The target is Clan AA aspartic protease from Saganbacteria, and the binder is a nanobody; each chain is numbered sequentially from its first residue as shown.

Target sequence: MDGIVNSNFEPLIKIGLLVENKRKDFEAVIDTGFNGFISIPQKIIELTSWQFIGYEAYELASGEIIKDKVYLGDILFCKKKKYTYILSNKTNDILVGTKLFINKVLTINFKSKKVGISDA
Starting nanobody sequence: QVQLQESGGGLVQAGGSLRLSCAAAGRTSSLLQMGWFRQAPGKEREFVGTMFLPFSYTYYADSVKGRFIISRDNAKNTVYLQMNSLKPEDTAVYYCAASDEVSRNPELFDYWGQGTQVTVSS

Predicted starting complex, target first:
């Protein structure tokens, strides 16, 4: 079992980040509507040594276009180190997008409230 | 499904400059990296530098840092390697490589060109 479904029916997993040179686990929401890799609050990113590399533009459902900073860094995902692009956000939530699940099977059981991630 | 073609190699005197080009064709929209490797006779292929797409952020091997510059055109299908202050030890076949993953590991690059010879005479 790699994660859980919370009381608000959000699928959650833990990810590891190197924050202030220490490994810490953070709760992240799996968002299958997010077609990127991972979105992490800027305030957390500021405590890392990740390399800023540019900006990514997104269109909101309202039609508004926003730009957020993109970084390069390592995360611990599914107990493995993953070098990836990291999109900053202005919220308090970490979102995991569909590109982190390339070559994987994601299972979300809303009855048992379990999340599973396996190799495809 | 991505084809890479290098050009611009040749003979140049030490201290000179040369610019290599790598044209990409096919399904290029998914590429996250384009970079350069080189292989001297009797040696293993070694990393030279890479560009992380679409952000144009570059990263170089220590042996070429400050002398080599990776750039791309506005159309994003061609990547260049500007080689300055060339040394005889830069003599090698230079390969363009690309990946739809984010990595510094040569074993993870999926697409390779045929190579172009650069010879630096003393």
């Amino acid at each position: 079992m790699d994660g859980i479904v919370n009381s608000n029916f959000e699928p959650l997993i833990k990810i590891g980040l190197l924050v202030e040179n220490k490994r810490k686990d953070f709760e992240a929401v799996i968002d299958t509507g997010f077609n990127g890799f991972i979105s992490i609050p800027q305030k957390i990113i500021e405590l890392t040594s990740w390399q800023f590399i540019g900006y990514e533009a997104y269109e909101l459902a309202s039609g508004e276009i926003i730009k957020d900073k993109v970084y390069l860094g390592d995360i611990l995902f599914c107990k493995k180190k993953k070098y990836t692009y990291i999109l900053s956000n202005k919220t308090n939530d970490i979102l995991v997008g569909t590109k982190l699940f390339i070559n994987k099977v994601l299972t979300i059981n809303f009855k048992s409230k379990k999340v599973g991630i396996s190799d495809a | 499904q991505v084809q890479l073609q290098e050009s611009g190699g040749g003979l140049v005197q030490a201290g000179g400059s040369l610019r290599l080009s790598c044209a990409a064709a096919g399904r290029t929209s998914s590429l996250l990296q384009m970079g350069w490797f080189r292989q001297a006779p009797g040696k293993e292929r070694e990393f030279v530098g890479t560009m992380f797409l679409p952000f144009s952020y570059t990263y170089y091997a220590d042996s070429v840092k400050g002398r080599f510059i990776i750039s791309r055109d506005n159309a994003k299908n061609t990547v260049y390697l500007q080689m300055n202050s060339l040394k005889p030890e830069d003599t090698a076949v230079y390969y363009c490589a690309a990946s739809d993953e984010v990595s510094r590991n040569p074993e993870l690059f999926d697409y390779w060109g045929q190579g172009t010879q650069v010879t630096v005479s003393s």

Both the structures and the outcomes described here are computed by a prediction model, not measured, and may not reflect real binding.

The first candidate carried two swaps in the starting nanobody: F to Y at position 55, in the second binding loop (CDR2), and V to L at position 102, in the third (CDR3). Binder F55 lay against target I53, G54, V70 and Y85, while binder V102 touched target Y83 and Y85. The modelled interface improved, and this candidate became the best design so far. The new Y55 kept I53, V70 and Y85, lost G54, and gained contact with the target's own Y55 and a hydrogen bond to target E56. L102 kept both tyrosines and added T84. Elsewhere, binder L32 lost its contact with target F37, and binder Y57 lost L72. A likely reason for the gain is that tyrosine keeps an aromatic ring while adding a hydroxyl that can hydrogen bond, and leucine offers more nonpolar surface than valine. The two swaps came together, so their shares cannot be separated.

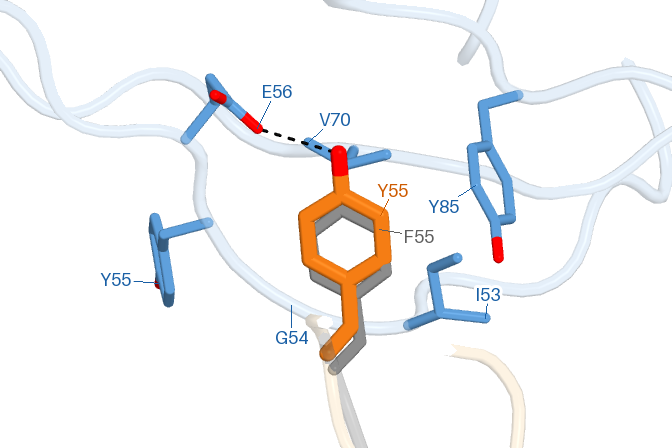
The F to Y swap at binder position 55, with the old side chain in gray, the new one in orange and target residues I53, G54, Y55, E56, V70 and Y85 in blue. In every panel, a dashed line is a polar contact in that particular model; a bond that most other predictions lack is treated as absent in the text.

The next candidate changed Y to I at position 57, in CDR2, and L to I at position 102, in CDR3. In the best design so far, Y57 hydrogen bonded to target Q51 and lay against Q51 and I53; L102 covered target Y83, T84 and Y85. The predicted effect was negative, and the pair was set aside. I57 touched target I53, G54 and V70 but no longer reached Q51, while I102 kept its three contacts and added L72. Nearby, binder Y55 lost its hydrogen bond to target E56 and its contact with I53, and binder F52 exchanged L72 for I53. New contacts from binder L32 to F37 and from P54 to Y85 did not make up the difference. Isoleucine has no polar group with which to replace the tyrosine's bond to Q51, which may explain part of the loss, though the two swaps were not tested apart.

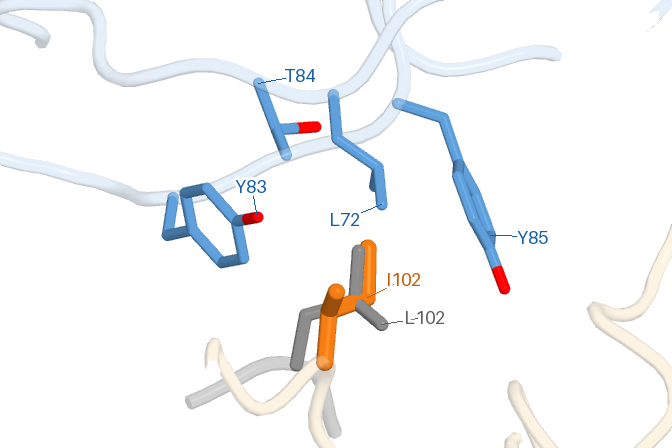
The L to I swap at binder position 102, shown with target residues L72, Y83, T84 and Y85.

Another candidate combined F to P at position 52, in CDR2, with S to T at position 103, in CDR3. The F52 ring rested against target L72 and Y85, and S103 made only slight contact with target Y83. This candidate scored far below the best design so far and was not kept. The model could not place either new side chain with confidence. Proline is smaller than phenylalanine and has no aromatic ring, so it probably could not cover the same nonpolar surface; this pair alone does not show what the swap at 103 contributed.

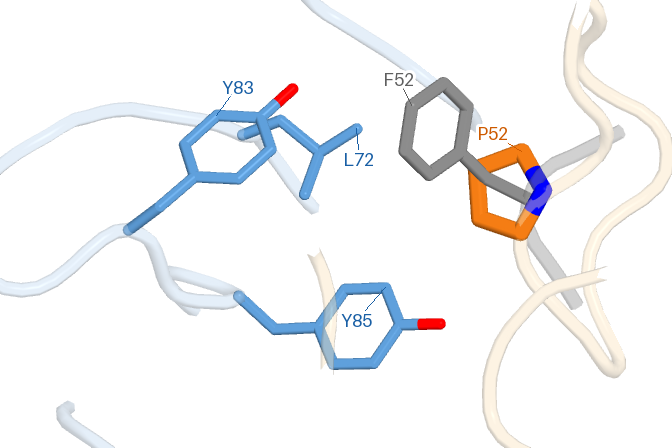
The F to P swap at binder position 52, shown with target residues L72, Y83 and Y85.

At position 57 in CDR2, a single swap replaced Y with M. The tyrosine again supplied a hydrogen bond to target Q51 and contact with Q51 and I53. The swap was expected to hurt affinity badly, and Y57 stayed. No reliable position was predicted for M57. Methionine is nonpolar and flexible, and it has neither the hydroxyl nor the ring of tyrosine, so losing the polar partner for Q51 is a plausible cause.

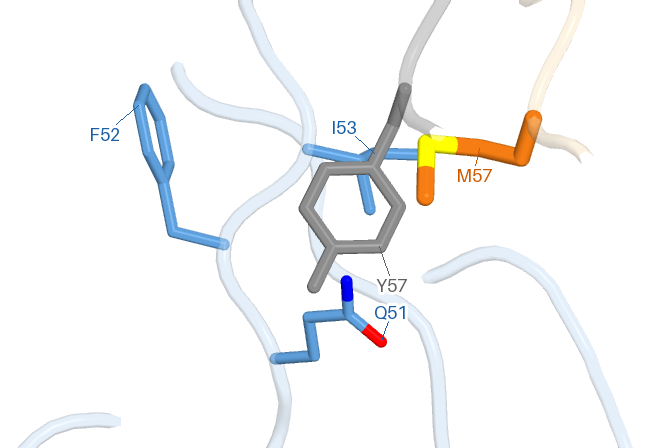
The Y to M swap at binder position 57, shown with target residues Q51, F52 and I53.

A further single swap changed F to Y at position 52, where the phenylalanine sat against target L72 and Y85. The modelled interface deteriorated sharply, so F52 was retained. The model gave no trustworthy placement for Y52. The two side chains differ only by a hydroxyl, which suggests that a polar group is poorly suited to this largely nonpolar contact.

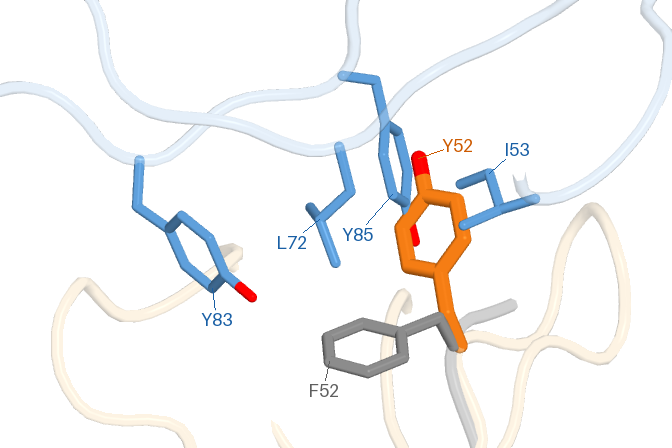
The F to Y swap at binder position 52, with the variant laid onto the earlier design's pose and target residues I53, L72, Y83 and Y85 shown.

Two isoleucines came next: F to I at position 52 and S to I at position 103. As before, F52 contacted target L72 and Y85, and S103 grazed Y83. The candidate was expected to have much reduced affinity, and neither swap was carried forward. Neither isoleucine was placed with confidence. Isoleucine is nonpolar but lacks an aromatic ring, so greasiness alone may not be enough at position 52; the swap at 103 could also have contributed.

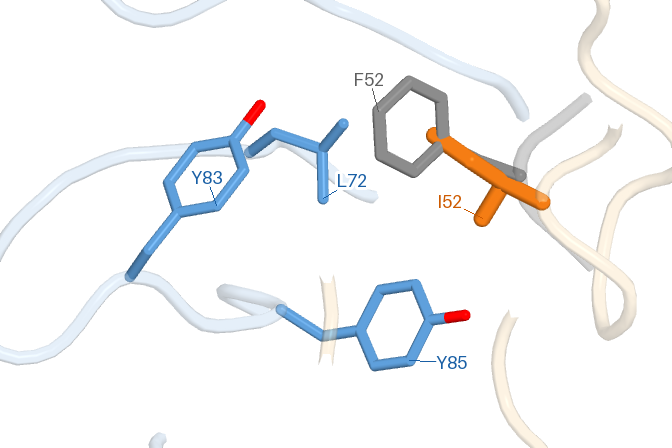
The F to I swap at binder position 52, shown with target residues L72, Y83 and Y85.

The S to T swap at position 103 was then made alone. S103 had only a marginal contact with target Y83. This time the candidate scored above the best design so far and replaced it, so T103 was carried forward. The new side chain touched Y83 just as lightly as the old one, and the contacts therefore do not explain the gain. The result does help with the earlier pairing of this swap with P52: because T103 was favorable by itself in the same design, the proline was the probable source of that large loss.

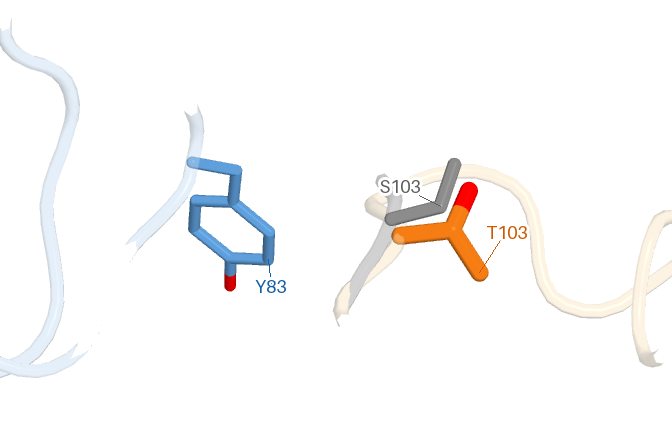
The S to T swap at binder position 103, shown with target residue Y83.

The following candidate paired Y to V at position 55, in CDR2, with E to K at position 101, in CDR3. Binder Y55 lay against target I53, Y55, V70 and Y85 and hydrogen bonded to E56; binder E101 had a slight contact with target N103. The predicted effect was strongly negative, and both original residues stayed. V55 kept only I53 and V70, and K101 had no lasting contact with the target. Valine is small and cannot form the side-chain hydrogen bond that tyrosine made, which probably cost something, but the charge reversal at 101 was part of the same candidate and its effect is unknown.

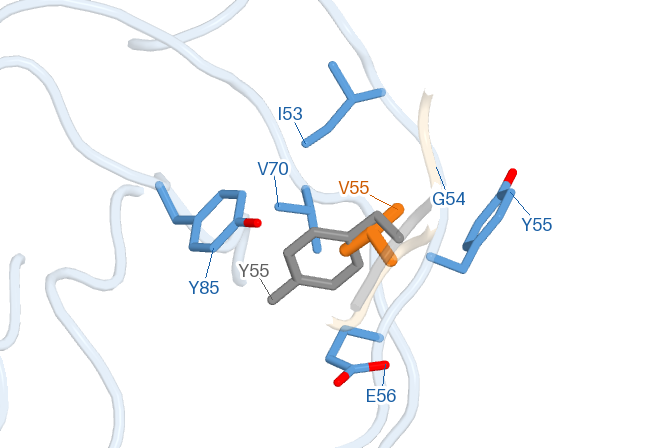
The Y to V swap at binder position 55, shown with target residues I53, G54, Y55, E56, V70 and Y85.

In the first binding loop (CDR1), L was changed to M at position 32. The L32 side chain touched target F37, and the residue's backbone hydrogen bonded to target Y85. The swap was expected to reduce affinity, and L32 was kept. M32 preserved both interactions and even added side-chain contact with Y85, so the listed contacts do not account for the decline. Methionine's greater flexibility is one possible factor.

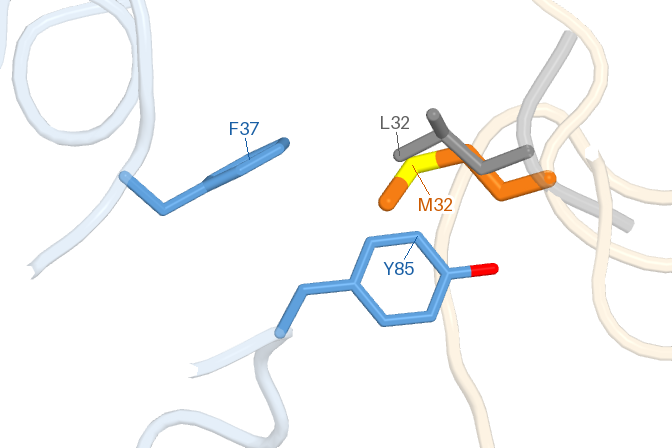
The L to M swap at binder position 32, shown with target residues F37 and Y85.

The F to Y swap at position 52 was tried again, now in the design carrying T103. F52 still rested against target L72 and Y85. The candidate again scored far below the best design so far, and the phenylalanine remained. Y52 once more had no confidently predicted position. The repeat supports the earlier inference that an added hydroxyl is unwelcome here, with either S or T at position 103.

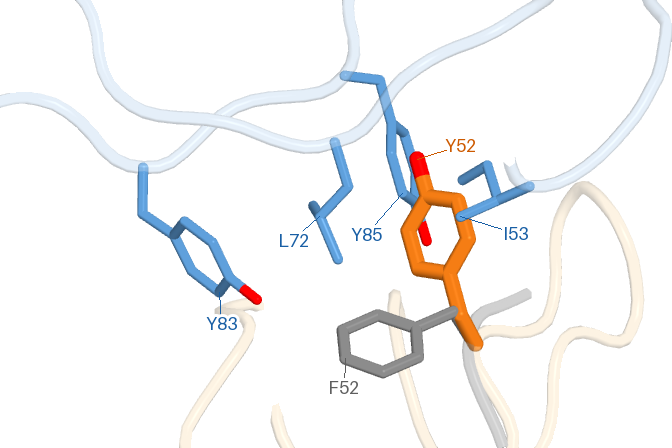
The F to Y swap at binder position 52 in the later design, with the variant laid onto the earlier design's pose and target residues I53, L72, Y83 and Y85 shown.

In CDR3, R was replaced by L at position 104. The arginine formed a salt bridge with target D74 and lay against target Y83. Predicted affinity fell heavily, and R104 was retained. L104 held no stable contact with the target. Leucine carries no charge, so it could not replace the attraction between the arginine and the acidic D74, which is the likeliest reason for the loss.

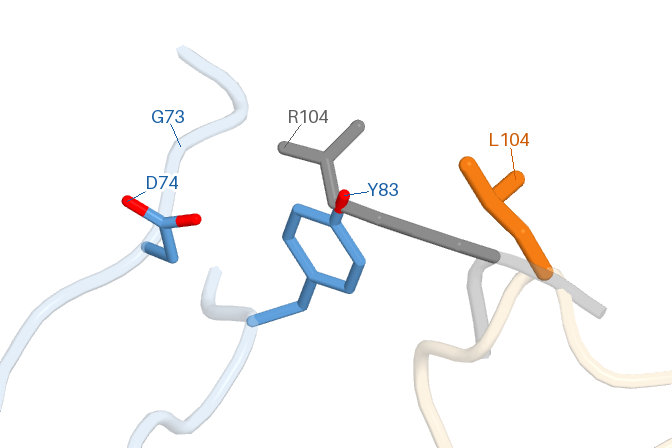
The R to L swap at binder position 104, shown with target residues G73, D74 and Y83.

Another single swap put S in place of L at position 102. The leucine covered target Y83, T84 and Y85. The modelled interface became much worse, and L102 stayed in place. The pose of S102 was uncertain. Serine is small and polar, so it probably gave up most of the nonpolar contact that leucine provided against the two tyrosines.

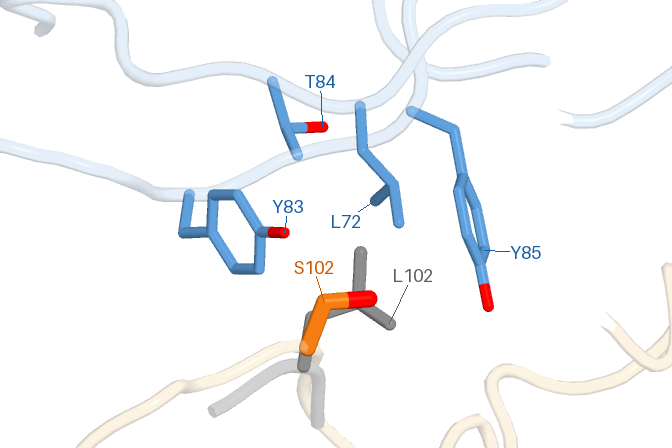
The L to S swap at binder position 102, shown with target residues L72, Y83, T84 and Y85.

Position 104 was revisited with R to M. The original side chain again paired with target D74 and touched Y83. The swap was expected to hurt greatly, and it was not carried forward. M104 made no steady contact with the target. Methionine is long but uncharged, so together with the leucine result this suggests that the positive charge matters more than nonpolar bulk.

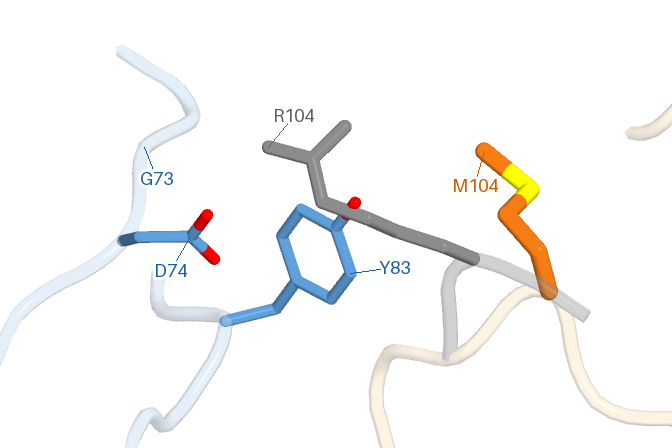
The R to M swap at binder position 104, shown with target residues G73, D74 and Y83.

The next candidate joined F to W at position 52 with L to V at position 102. F52 contacted target L72 and Y85, while L102 contacted Y83, T84 and Y85. The pair ranked far below the best design so far and was set aside. W52 nevertheless kept both of its predecessor's contacts and added Y83, and V102 kept all three of its own. The contact lists therefore do not explain the drop. Tryptophan's greater size or valine's smaller one may have disturbed the fit, but the candidate cannot show which mattered.

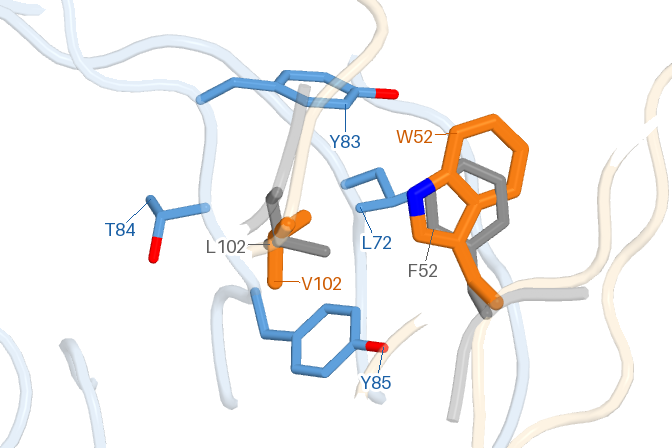
The F to W swap at binder position 52 and the L to V swap at position 102, shown with target residues L72, Y83, T84 and Y85.

At position 103, T was changed to E. The threonine touched target Y83 only lightly. The predicted effect was close to neutral, and the best design so far was left unchanged. E103 made the same faint contact with Y83. A side chain that meets the target so little may have room to change in size and charge without much consequence.

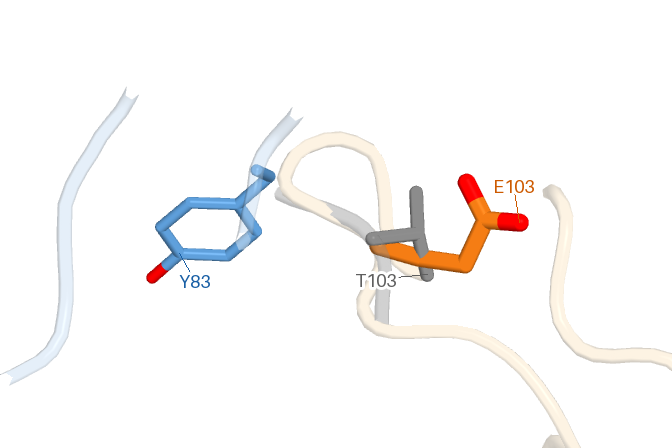
The T to E swap at binder position 103, shown with target residue Y83.

The overall best design therefore carried three swaps from the starting nanobody: F to Y at position 55, V to L at 102 and S to T at 103. It was predicted to be far better than the start, although the model's confidence in its interface was only moderate.

Final nanobody sequence: QVQLQESGGGLVQAGGSLRLSCAAAGRTSSLLQMGWFRQAPGKEREFVGTMFLPYSYTYYADSVKGRFIISRDNAKNTVYLQMNSLKPEDTAVYYCAASDELTRNPELFDYWGQGTQVTVSS

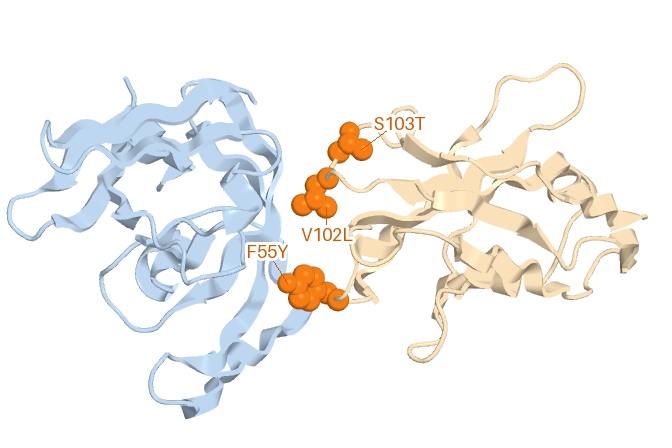
The whole final complex, with the target in pale blue, the binder in pale orange and the side chains that differ from the start shown as orange spheres.

For this target, the predictions favor a binder that combines nonpolar contact with a few well-placed polar partners. Binder position 52 is the most restrictive: phenylalanine, against target L72 and Y85, was preferred to every alternative tried. Tyrosine failed alone and proline very probably caused its pair's loss, while the cases against isoleucine and tryptophan are less certain because each came with another swap. Position 55 appears to suit tyrosine, which can touch nonpolar residues and hydrogen bond to E56, though no swap there was tested alone. Position 57 also favors tyrosine, near Q51 and I53; methionine was clearly worse, and isoleucine was part of a losing pair.

In CDR3, position 102 calls for a nonpolar side chain against Y83, T84 and Y85. Leucine is the favored choice and serine is best avoided, while the comparisons with valine and isoleucine remain entangled with other swaps. Position 104 needs arginine's positive charge opposite D74, since two uncharged replacements failed. Position 103 is more forgiving: threonine was preferred to serine, and glutamate was about equal to threonine, but isoleucine was tried only in a losing pair. In CDR1, leucine at position 32 was favored over methionine for reasons the contacts do not reveal. The broad advice is to keep the ring at 52 free of added polar groups, keep the charge at 104, and not to judge a swap by its number of contacts alone.